The binder covers a largely aromatic surface on a DUF192 domain-containing protein from Candidatus Altarchaeales. A helix there presents three phenylalanines, and nearby loops add another phenylalanine, a tryptophan, histidines and lysines.

Target sequence: MMKIVNKTRRFTIAEDAEFAKTFFQRFRGLMLSKPRNLVIVATKETIKHTTIHTCFMRFPLNVLWLNSDLEVVCGAKKTGNWRIFKPDKPAKYVVEIGVGNIKNTKVGDRIEFVE

Starting minibinder, 94 residues: DRAEVEALLEAELRRSARAIRARVLRILAARGATDVRLAISEPIVDLDPDNGAIGILLFRYRDADGRRRRFAAVFPLQLTDDGVRLRRLYMGAD

Computed backbone of the complex, before any changes:
């Protein structure tokens, strides 16, 4: 478990989050789940493989896409379900927040994962 | 070879997507759906570390009552010693 922190604006986005470590964890994601927080890590910066969906979700998400330097490149607040979202720039991390608040996080903000 | 694995998974993903699309169209027809459109057909491939791919098909349609609805099929493919396997299929309407 880890915290997700907006370093630039000095607040905690989420208190408890997990990395999706296995293929099945990345596949299942948060489908049919209770609200929680997940970080998906791509093998390289990419648009195609950091695309996500909200099909079968049971709660709205806040999403941040981060580059390799942990800088926000794209975000989506309170996504609707049964949708597909992709970043408009390559990303390495997808931060999915069901329990927490991205507040005024903006493109260019630096994020930290605190274990 | 990573490029060969990616190409194999993409080919199997497209093949599976065609079969699943046909199955969804039959389900929707049986439910009285009209105006069925596939909103997104591009596969999403996740190749690391487990050599897998994730297919997503998202349909828009009008149900029997005329309401606009969405139907999704989400399915993993994973490369195993015996070839590419579809392990699970999640299907349903919003």

Nothing here has been measured; all structures and outcomes are computed.

The binder meets the target mainly through its strands. Its Ala72, Val74 and Tyr90 cover hydrophobic residues, including target Phe56, while its Asp46 pairs with target Arg26. Each mutant carries binder substitutions made on the current lead, initially the starting design, and is compared with it.

Problem: Binder Leu58, on strand 3, grazes target Cys55, Trp82, Arg83 and Ile84. Does L58F hurt or help binding?

Solution: It is predicted to hurt greatly, and the lead stands. Phenylalanine rests against target Cys55 and Trp82, and binder Asp48 gains a salt bridge to target Arg26. These gains do not explain the loss; the rigid ring may fit this space poorly.

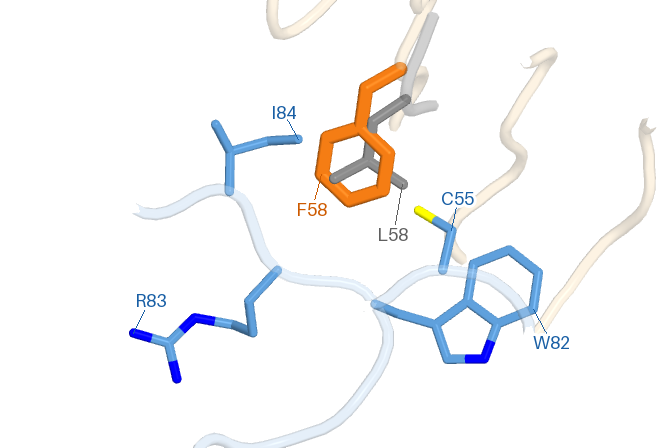
L58F with target Cys55, Trp82, Arg83 and Ile84, showing the old side chain in gray, the new in orange and target residues in blue. Throughout, dashed lines are the polar contacts of just the one model drawn; the discussion ignores those that don't recur across predictions.

Problem: On strand 5, binder Arg88 lies against target Phe27, and binder Met91 brushes target Phe56. What is your call on R88K+M91R: keep, cut or indifferent?

Solution: Indifferent; predicted binding is flat, and neither is adopted. The lysine only skims target Phe27, and the new arginine stays marginal to target Phe56. Both positions seem to accept a long, positively charged side chain.

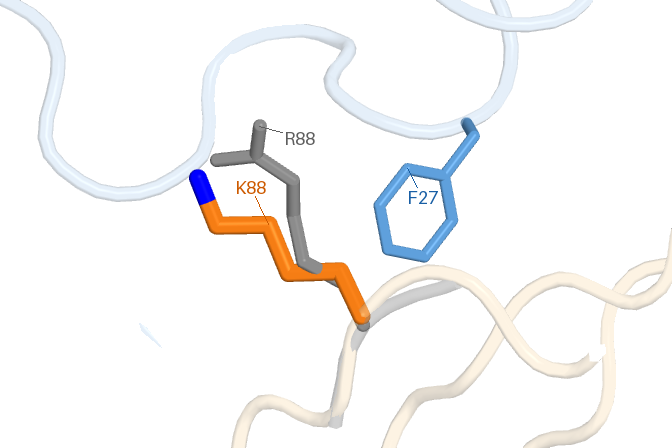
R88K beside target Phe27.

Problem: On strand 3, binder Ile56 contacts target His53, and binder Leu58 lightly meets target Cys55, Trp82, Arg83 and Ile84. Following I56N+L58V, how does the mutant compare with the current lead?

Solution: It is predicted to bind far worse and is dropped. Asparagine contacts target His53 and Ile84, valine just reaches target Cys55 and Trp82, and binder Arg70 loses its hydrogen bond to the backbone of target Trp82. Reduced hydrophobic cover is a plausible cause, though neither substitution can be blamed alone.

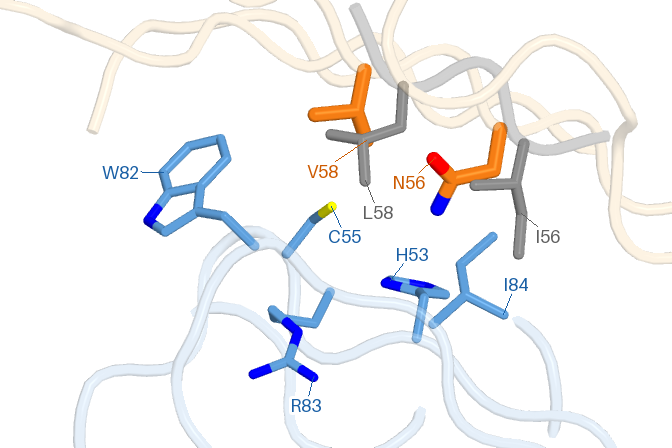
I56N+L58V with target His53, Cys55, Trp82, Arg83 and Ile84.

Problem: Binder Gly92, on strand 5, has faint contact with target Phe56 and Trp82. Does G92L hurt or help?

Solution: It hurts severely in the prediction, so glycine stays. The mutant cannot be placed reliably on the target, leaving no contacts to interpret. There may be no room for a bulky side chain near those two rings.

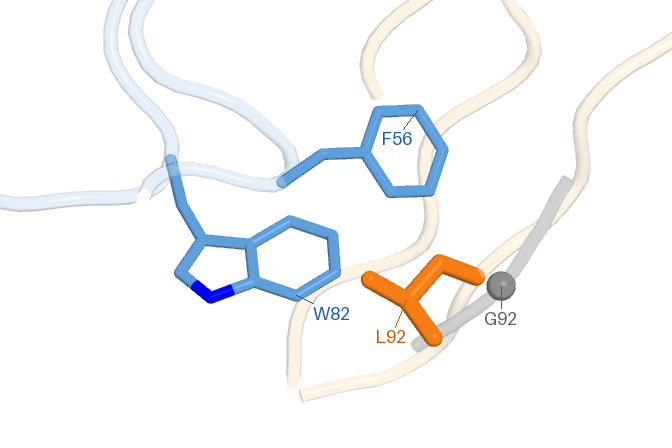
G92L with target Phe56 and Trp82.

Problem: Binder Pro76, on strand 4, rests on target Phe23 and Phe27, while binder Ala93, on strand 5, skims target Trp82. Is P76A+A93S a keep, a cut or indifferent?

Solution: Keep; predicted binding improves, and this becomes the current lead. Alanine retains contact with target Phe27, and serine remains at the edge of target Trp82. Binder Asp48 gains contact with target Phe23 and a salt bridge to target Arg26. Binder Leu58 settles against target Ile84, although binder Tyr90 leaves target Leu32. Replacing proline restores a backbone NH and may relax the strand, but the credit belongs to the pair.

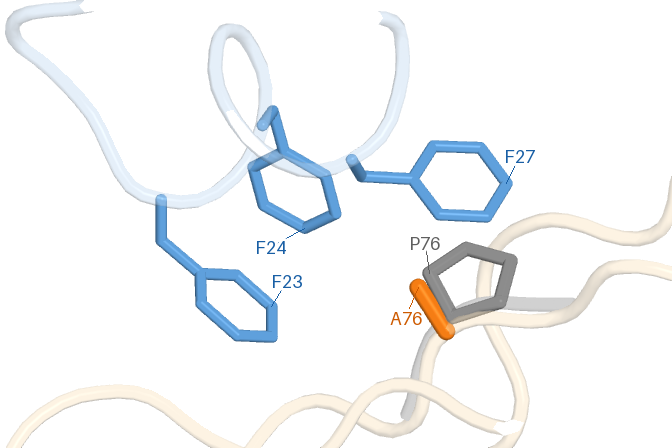
P76A with target Phe23, Phe24 and Phe27.

Problem: Binder Gly52, on strand 3, just reaches target Phe23. Following G52L, how does binding compare with that of the current lead?

Solution: It is computed to be far worse, and the mutant is dropped. Leucine leans on target Phe23, as do binder Ala76, Arg87 and Arg88. Meanwhile binder Asp48 loses target Phe23 and Arg26, and binder Leu47 loses target His49. The added bulk may push strand 2 away from its partners.

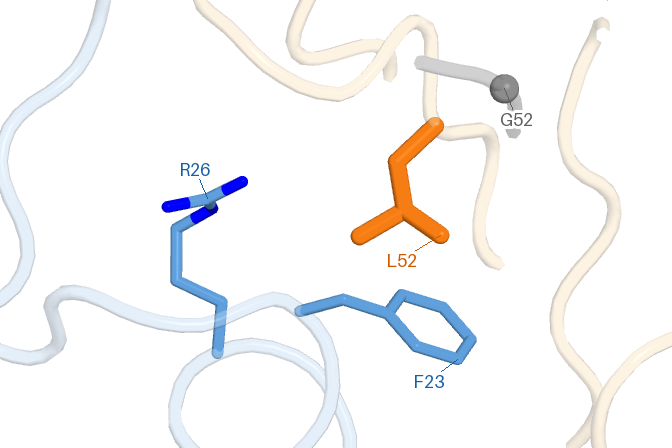
G52L with target Phe23 and Arg26.

Problem: On strand 3, binder Ala53 brushes target Phe23, and binder Leu58 now sits against target Trp82 and Ile84. Does A53L+L58E hurt or help?

Solution: It is expected to hurt greatly, and neither is kept. The new leucine hardly engages target Phe23, and glutamate keeps only a faint contact with target Trp82. Binder Ala76 gains target Phe23 as binder Asn51 loses it, and binder Arg70 loses a hydrogen bond to the backbone of target Asn81. A charge in this hydrophobic patch is probably costly, although its effect is not isolated.

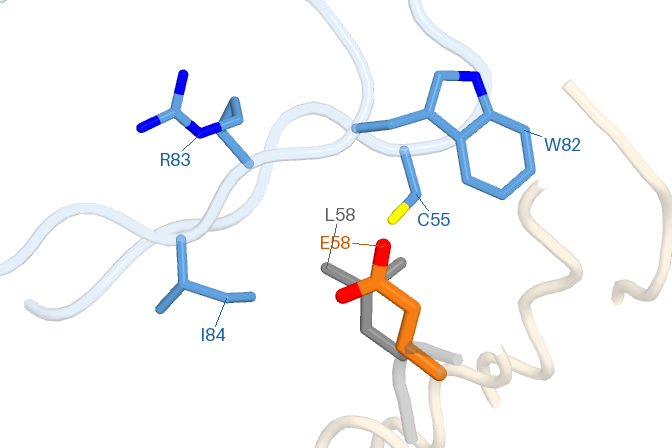
L58E with target Cys55, Trp82, Arg83 and Ile84.

Problem: Binder Phe75, on strand 4, makes glancing contact with target Phe27. Is F75Y a keep, a cut or indifferent?

Solution: Indifferent; modelled binding is flat, and phenylalanine stays. Tyrosine is just as peripheral to target Phe27. Binder Arg70 loses its hydrogen bonds to the backbone of target Asn81 and Trp82, suggesting that these are not decisive by themselves.

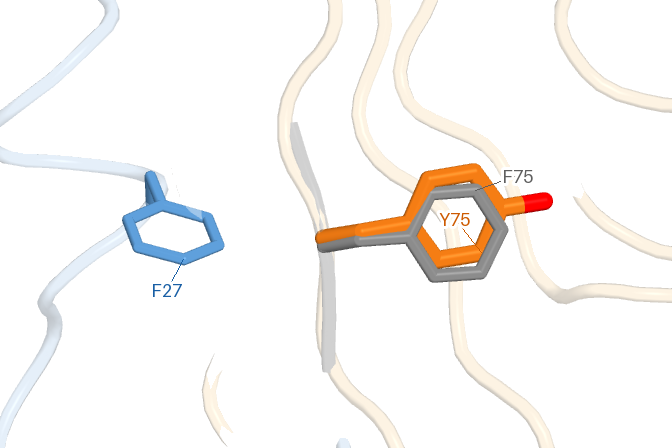
F75Y beside target Phe27.

Problem: Binder Ile54, on strand 3, lies against target Phe23 and Phe27. Following I54S, how does the mutant compare with the current lead?

Solution: It is predicted to bind better and takes the lead. Serine still contacts both rings. Binder Ala76 gains target Phe23, binder Tyr90 regains target Leu32, and binder Glu42 forms a salt bridge with target Lys86, while binder Arg70 loses its bond to target Asn81. A smaller side chain may let the strands settle more closely around the target's helix.

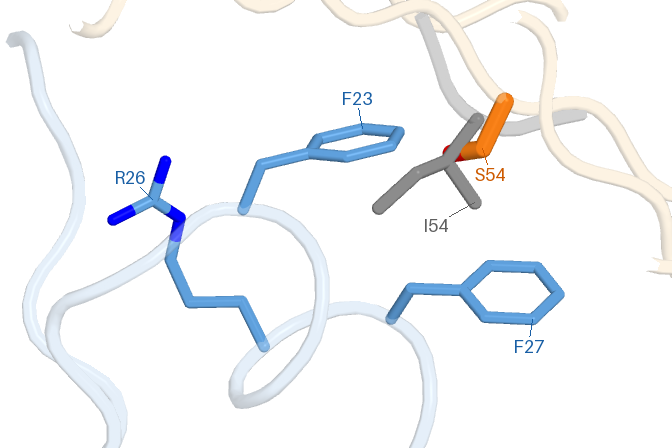
I54S with target Phe23, Arg26 and Phe27.

Problem: Binder Met91, on strand 5, sits at the fringe of target Phe56. Does M91L hurt or help?

Solution: Neither, by prediction, so the lead is unchanged. Leucine makes the same marginal contact, probably too little for side-chain shape to matter.

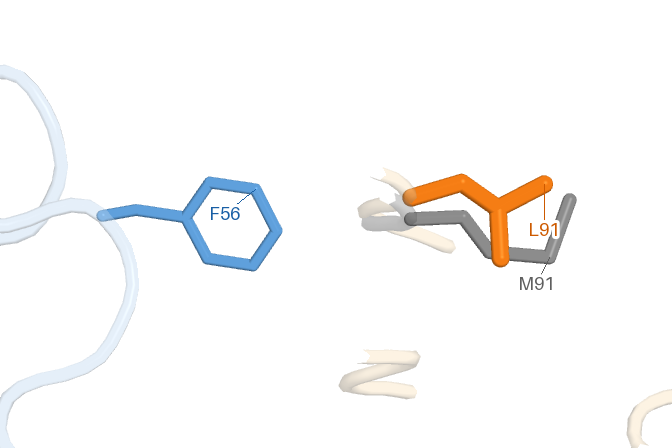
M91L beside target Phe56.

Problem: Binder Pro43, in the loop between strands 1 and 2, grazes target Lys48. What is your call on P43D: keep, cut or indifferent?

Solution: Keep; computed binding improves, making this the current lead. Aspartate has no consistent partner on the target, so contacts do not explain the gain. A freer loop or longer-range attraction to the target's lysines might contribute.

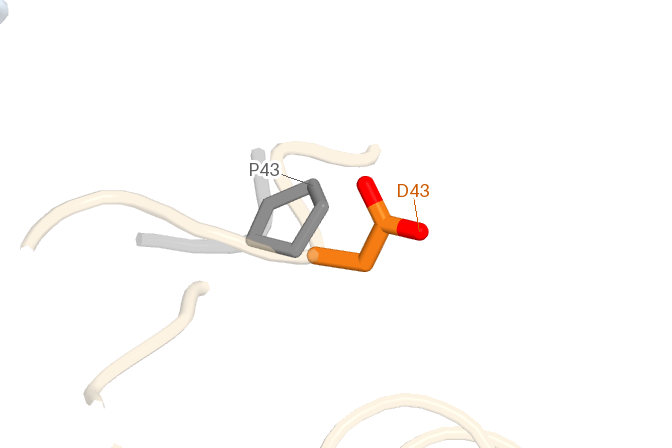
P43D, with no target residue near enough to be drawn.

Problem: With I54S and P43D in place, binder Gly52 still brushes target Phe23. Following G52L, how does the mutant compare with this lead?

Solution: It is predicted to bind worse and is set aside. Leucine contacts target Phe23 and Phe24, but binder Leu47 loses target His49, binder Asp48 loses its salt bridge to target Arg26, and binder Asn51 loses target Phe23. The new hydrophobic contact seems to come at its neighbours' expense.

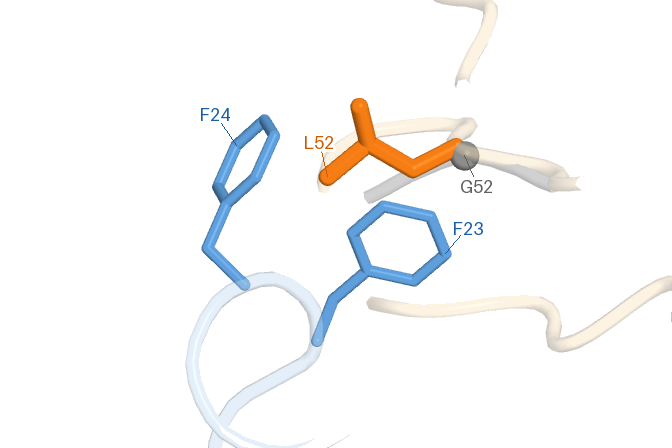
G52L with target Phe23 and Phe24.

Problem: Binder Ile44, in the loop before strand 2, rests against target Lys48 and His49. Does I44V hurt or help?

Solution: Neither, in the model, and isoleucine stays. Valine keeps both contacts, so the extra carbon appears dispensable.

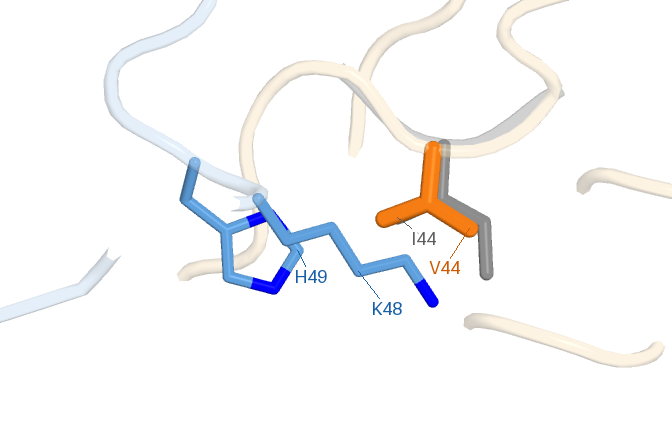
I44V with target Lys48 and His49.

Problem: Binder Glu6, on helix 1, has no lasting target contact, and binder Gly52 skims target Phe23. Is E6R+G52L a keep, a cut or indifferent?

Solution: Cut; predicted binding worsens. Arginine finds no regular partner, while leucine meets target Phe23 and Phe24. Binder Asp43 gains a backbone hydrogen bond to target Lys48, but binder Leu47 loses target His49 and binder Asp48 loses target Phe23 and Arg26. The result resembles G52L alone, pointing to leucine as the likely cause.

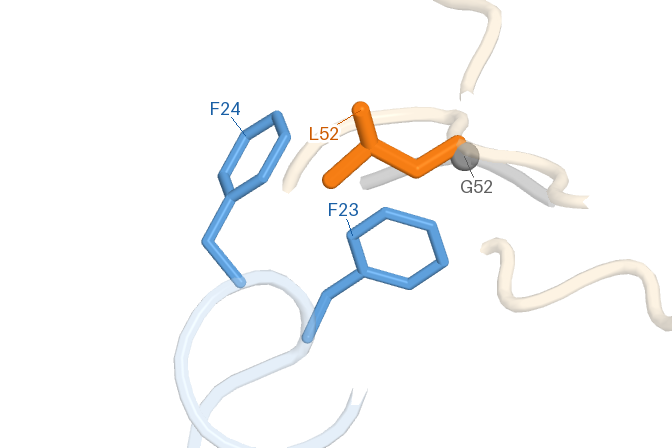
G52L beside target Phe23 and Phe24.

Problem: Binder Ile40, on strand 1, contacts target Ile84. Following I40E, how does the mutant compare with the current lead?

Solution: It is expected to bind comparably and is not adopted. Glutamate still contacts target Ile84, now joined by binder Leu58, while binder Val45 loses its backbone hydrogen bond to target His49. Perhaps glutamate's carbon stem supplies the contact while its charge stays in water.

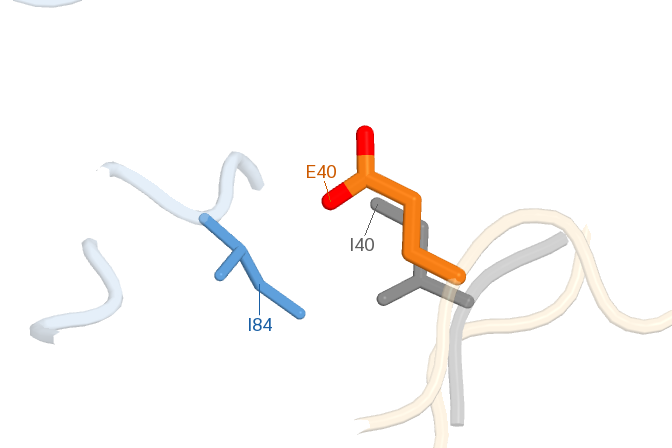
I40E beside target Ile84.

Problem: Binder Ala53, on strand 3, lightly meets target Phe23. Does A53G hurt or help?

Solution: Neither, as computed, and alanine remains. Glycine keeps the faint contact, though binder Arg88 loses target Phe24. The methyl group seems to contribute little.

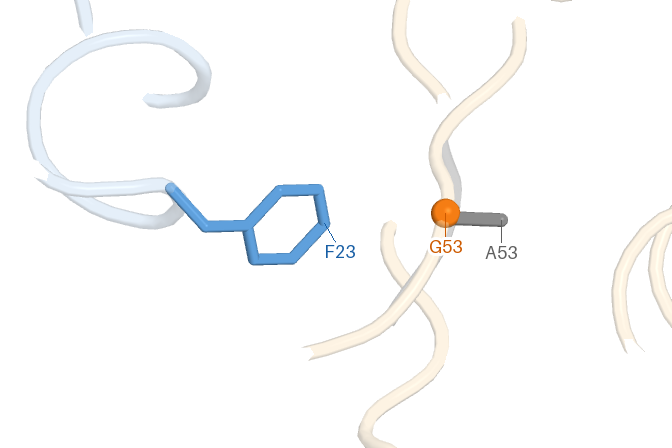
A53G beside target Phe23.

Problem: Binder Glu4, on helix 1, has no regular target partner, and binder Gly52 grazes target Phe23. What is your call on E4R+G52L: keep, cut or indifferent?

Solution: Indifferent; predicted binding is flat, and the lead stands. Leucine again meets target Phe23 and Phe24, while binder Leu47 loses target His49 and binder Asp48 loses target Phe23 and Arg26. Binder Asp43 gains a salt bridge to target Lys48. Since G52L alone fares worse on this lead, E4R appears to offset it. The new bridge may help, but the arginine has no consistent target contact, so its role is unclear.

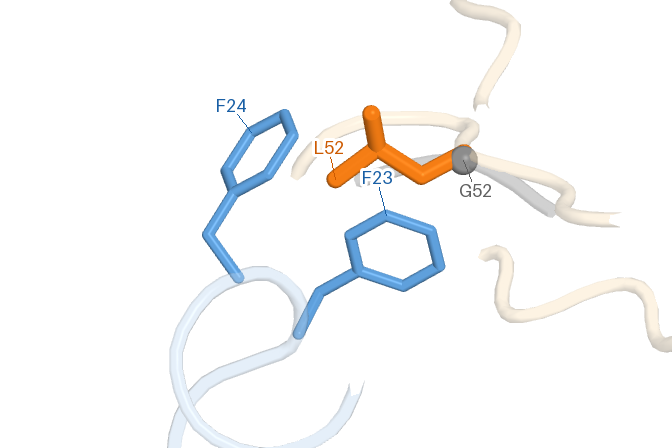
G52L with target Phe23 and Phe24.

Problem: Binder Met91, on strand 5, just reaches target Phe56. Following M91A, how does the mutant compare with the current lead?

Solution: It is predicted to bind comparably, and methionine stays. Alanine still brushes target Phe56, and binder Leu58 gains contact with target Ile84. Most of the methionine side chain seems unnecessary here.

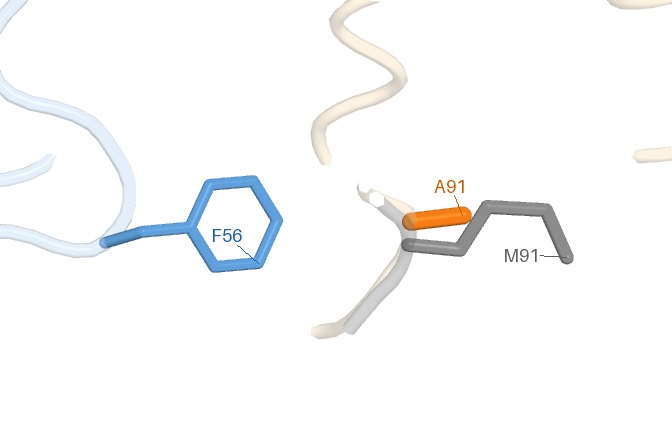
M91A beside target Phe56.

The best design overall carries P43D+I54S+P76A+A93S. It is predicted to bind far better than the start, with a confidently modelled interface.

Final sequence: DRAEVEALLEAELRRSARAIRARVLRILAARGATDVRLAISEDIVDLDPDNGASGILLFRYRDADGRRRRFAAVFALQLTDDGVRLRRLYMGSD

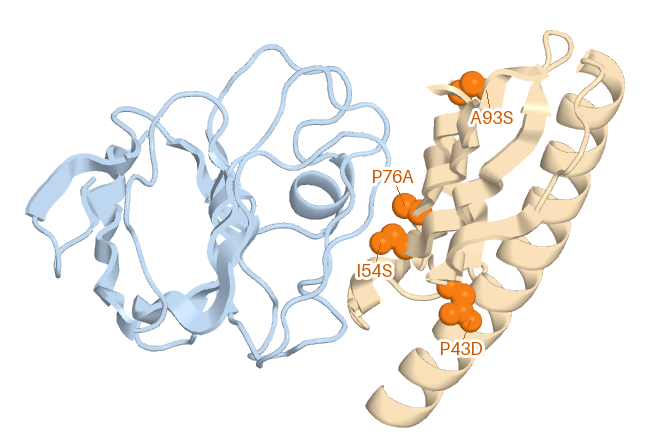
The final complex, with the target in pale blue, the binder in pale orange and the side chains changed from the start as orange spheres.

The predictions favor a binder that lays compact side chains over this target's aromatic rings. Binder Ala72, Val74 and Tyr90, never varied here, together cover target Phe27, Met31, Phe56 and Trp82. Beside target Phe23 and Phe27, small residues are favored: serine at binder position 54, and alanine at 76, tested only together with serine at 93. Toward target His53, Trp82 and Ile84, the preference is for aliphatic binder Ile56 and especially Leu58.

Around this centre, the favored design is acidic. Binder Asp46 and Asp48 pair with target Arg26, binder Glu42 pairs with target Lys86, and aspartate is preferred to proline at binder position 43. Binder positions 40, 44, 53, 75, 88 and 91 tolerate at least some change without predicted gain. The predictions argue against leucine in place of binder Gly92 or, in most settings, Gly52, and every mutant that replaces binder Leu58 is expected to bind far worse.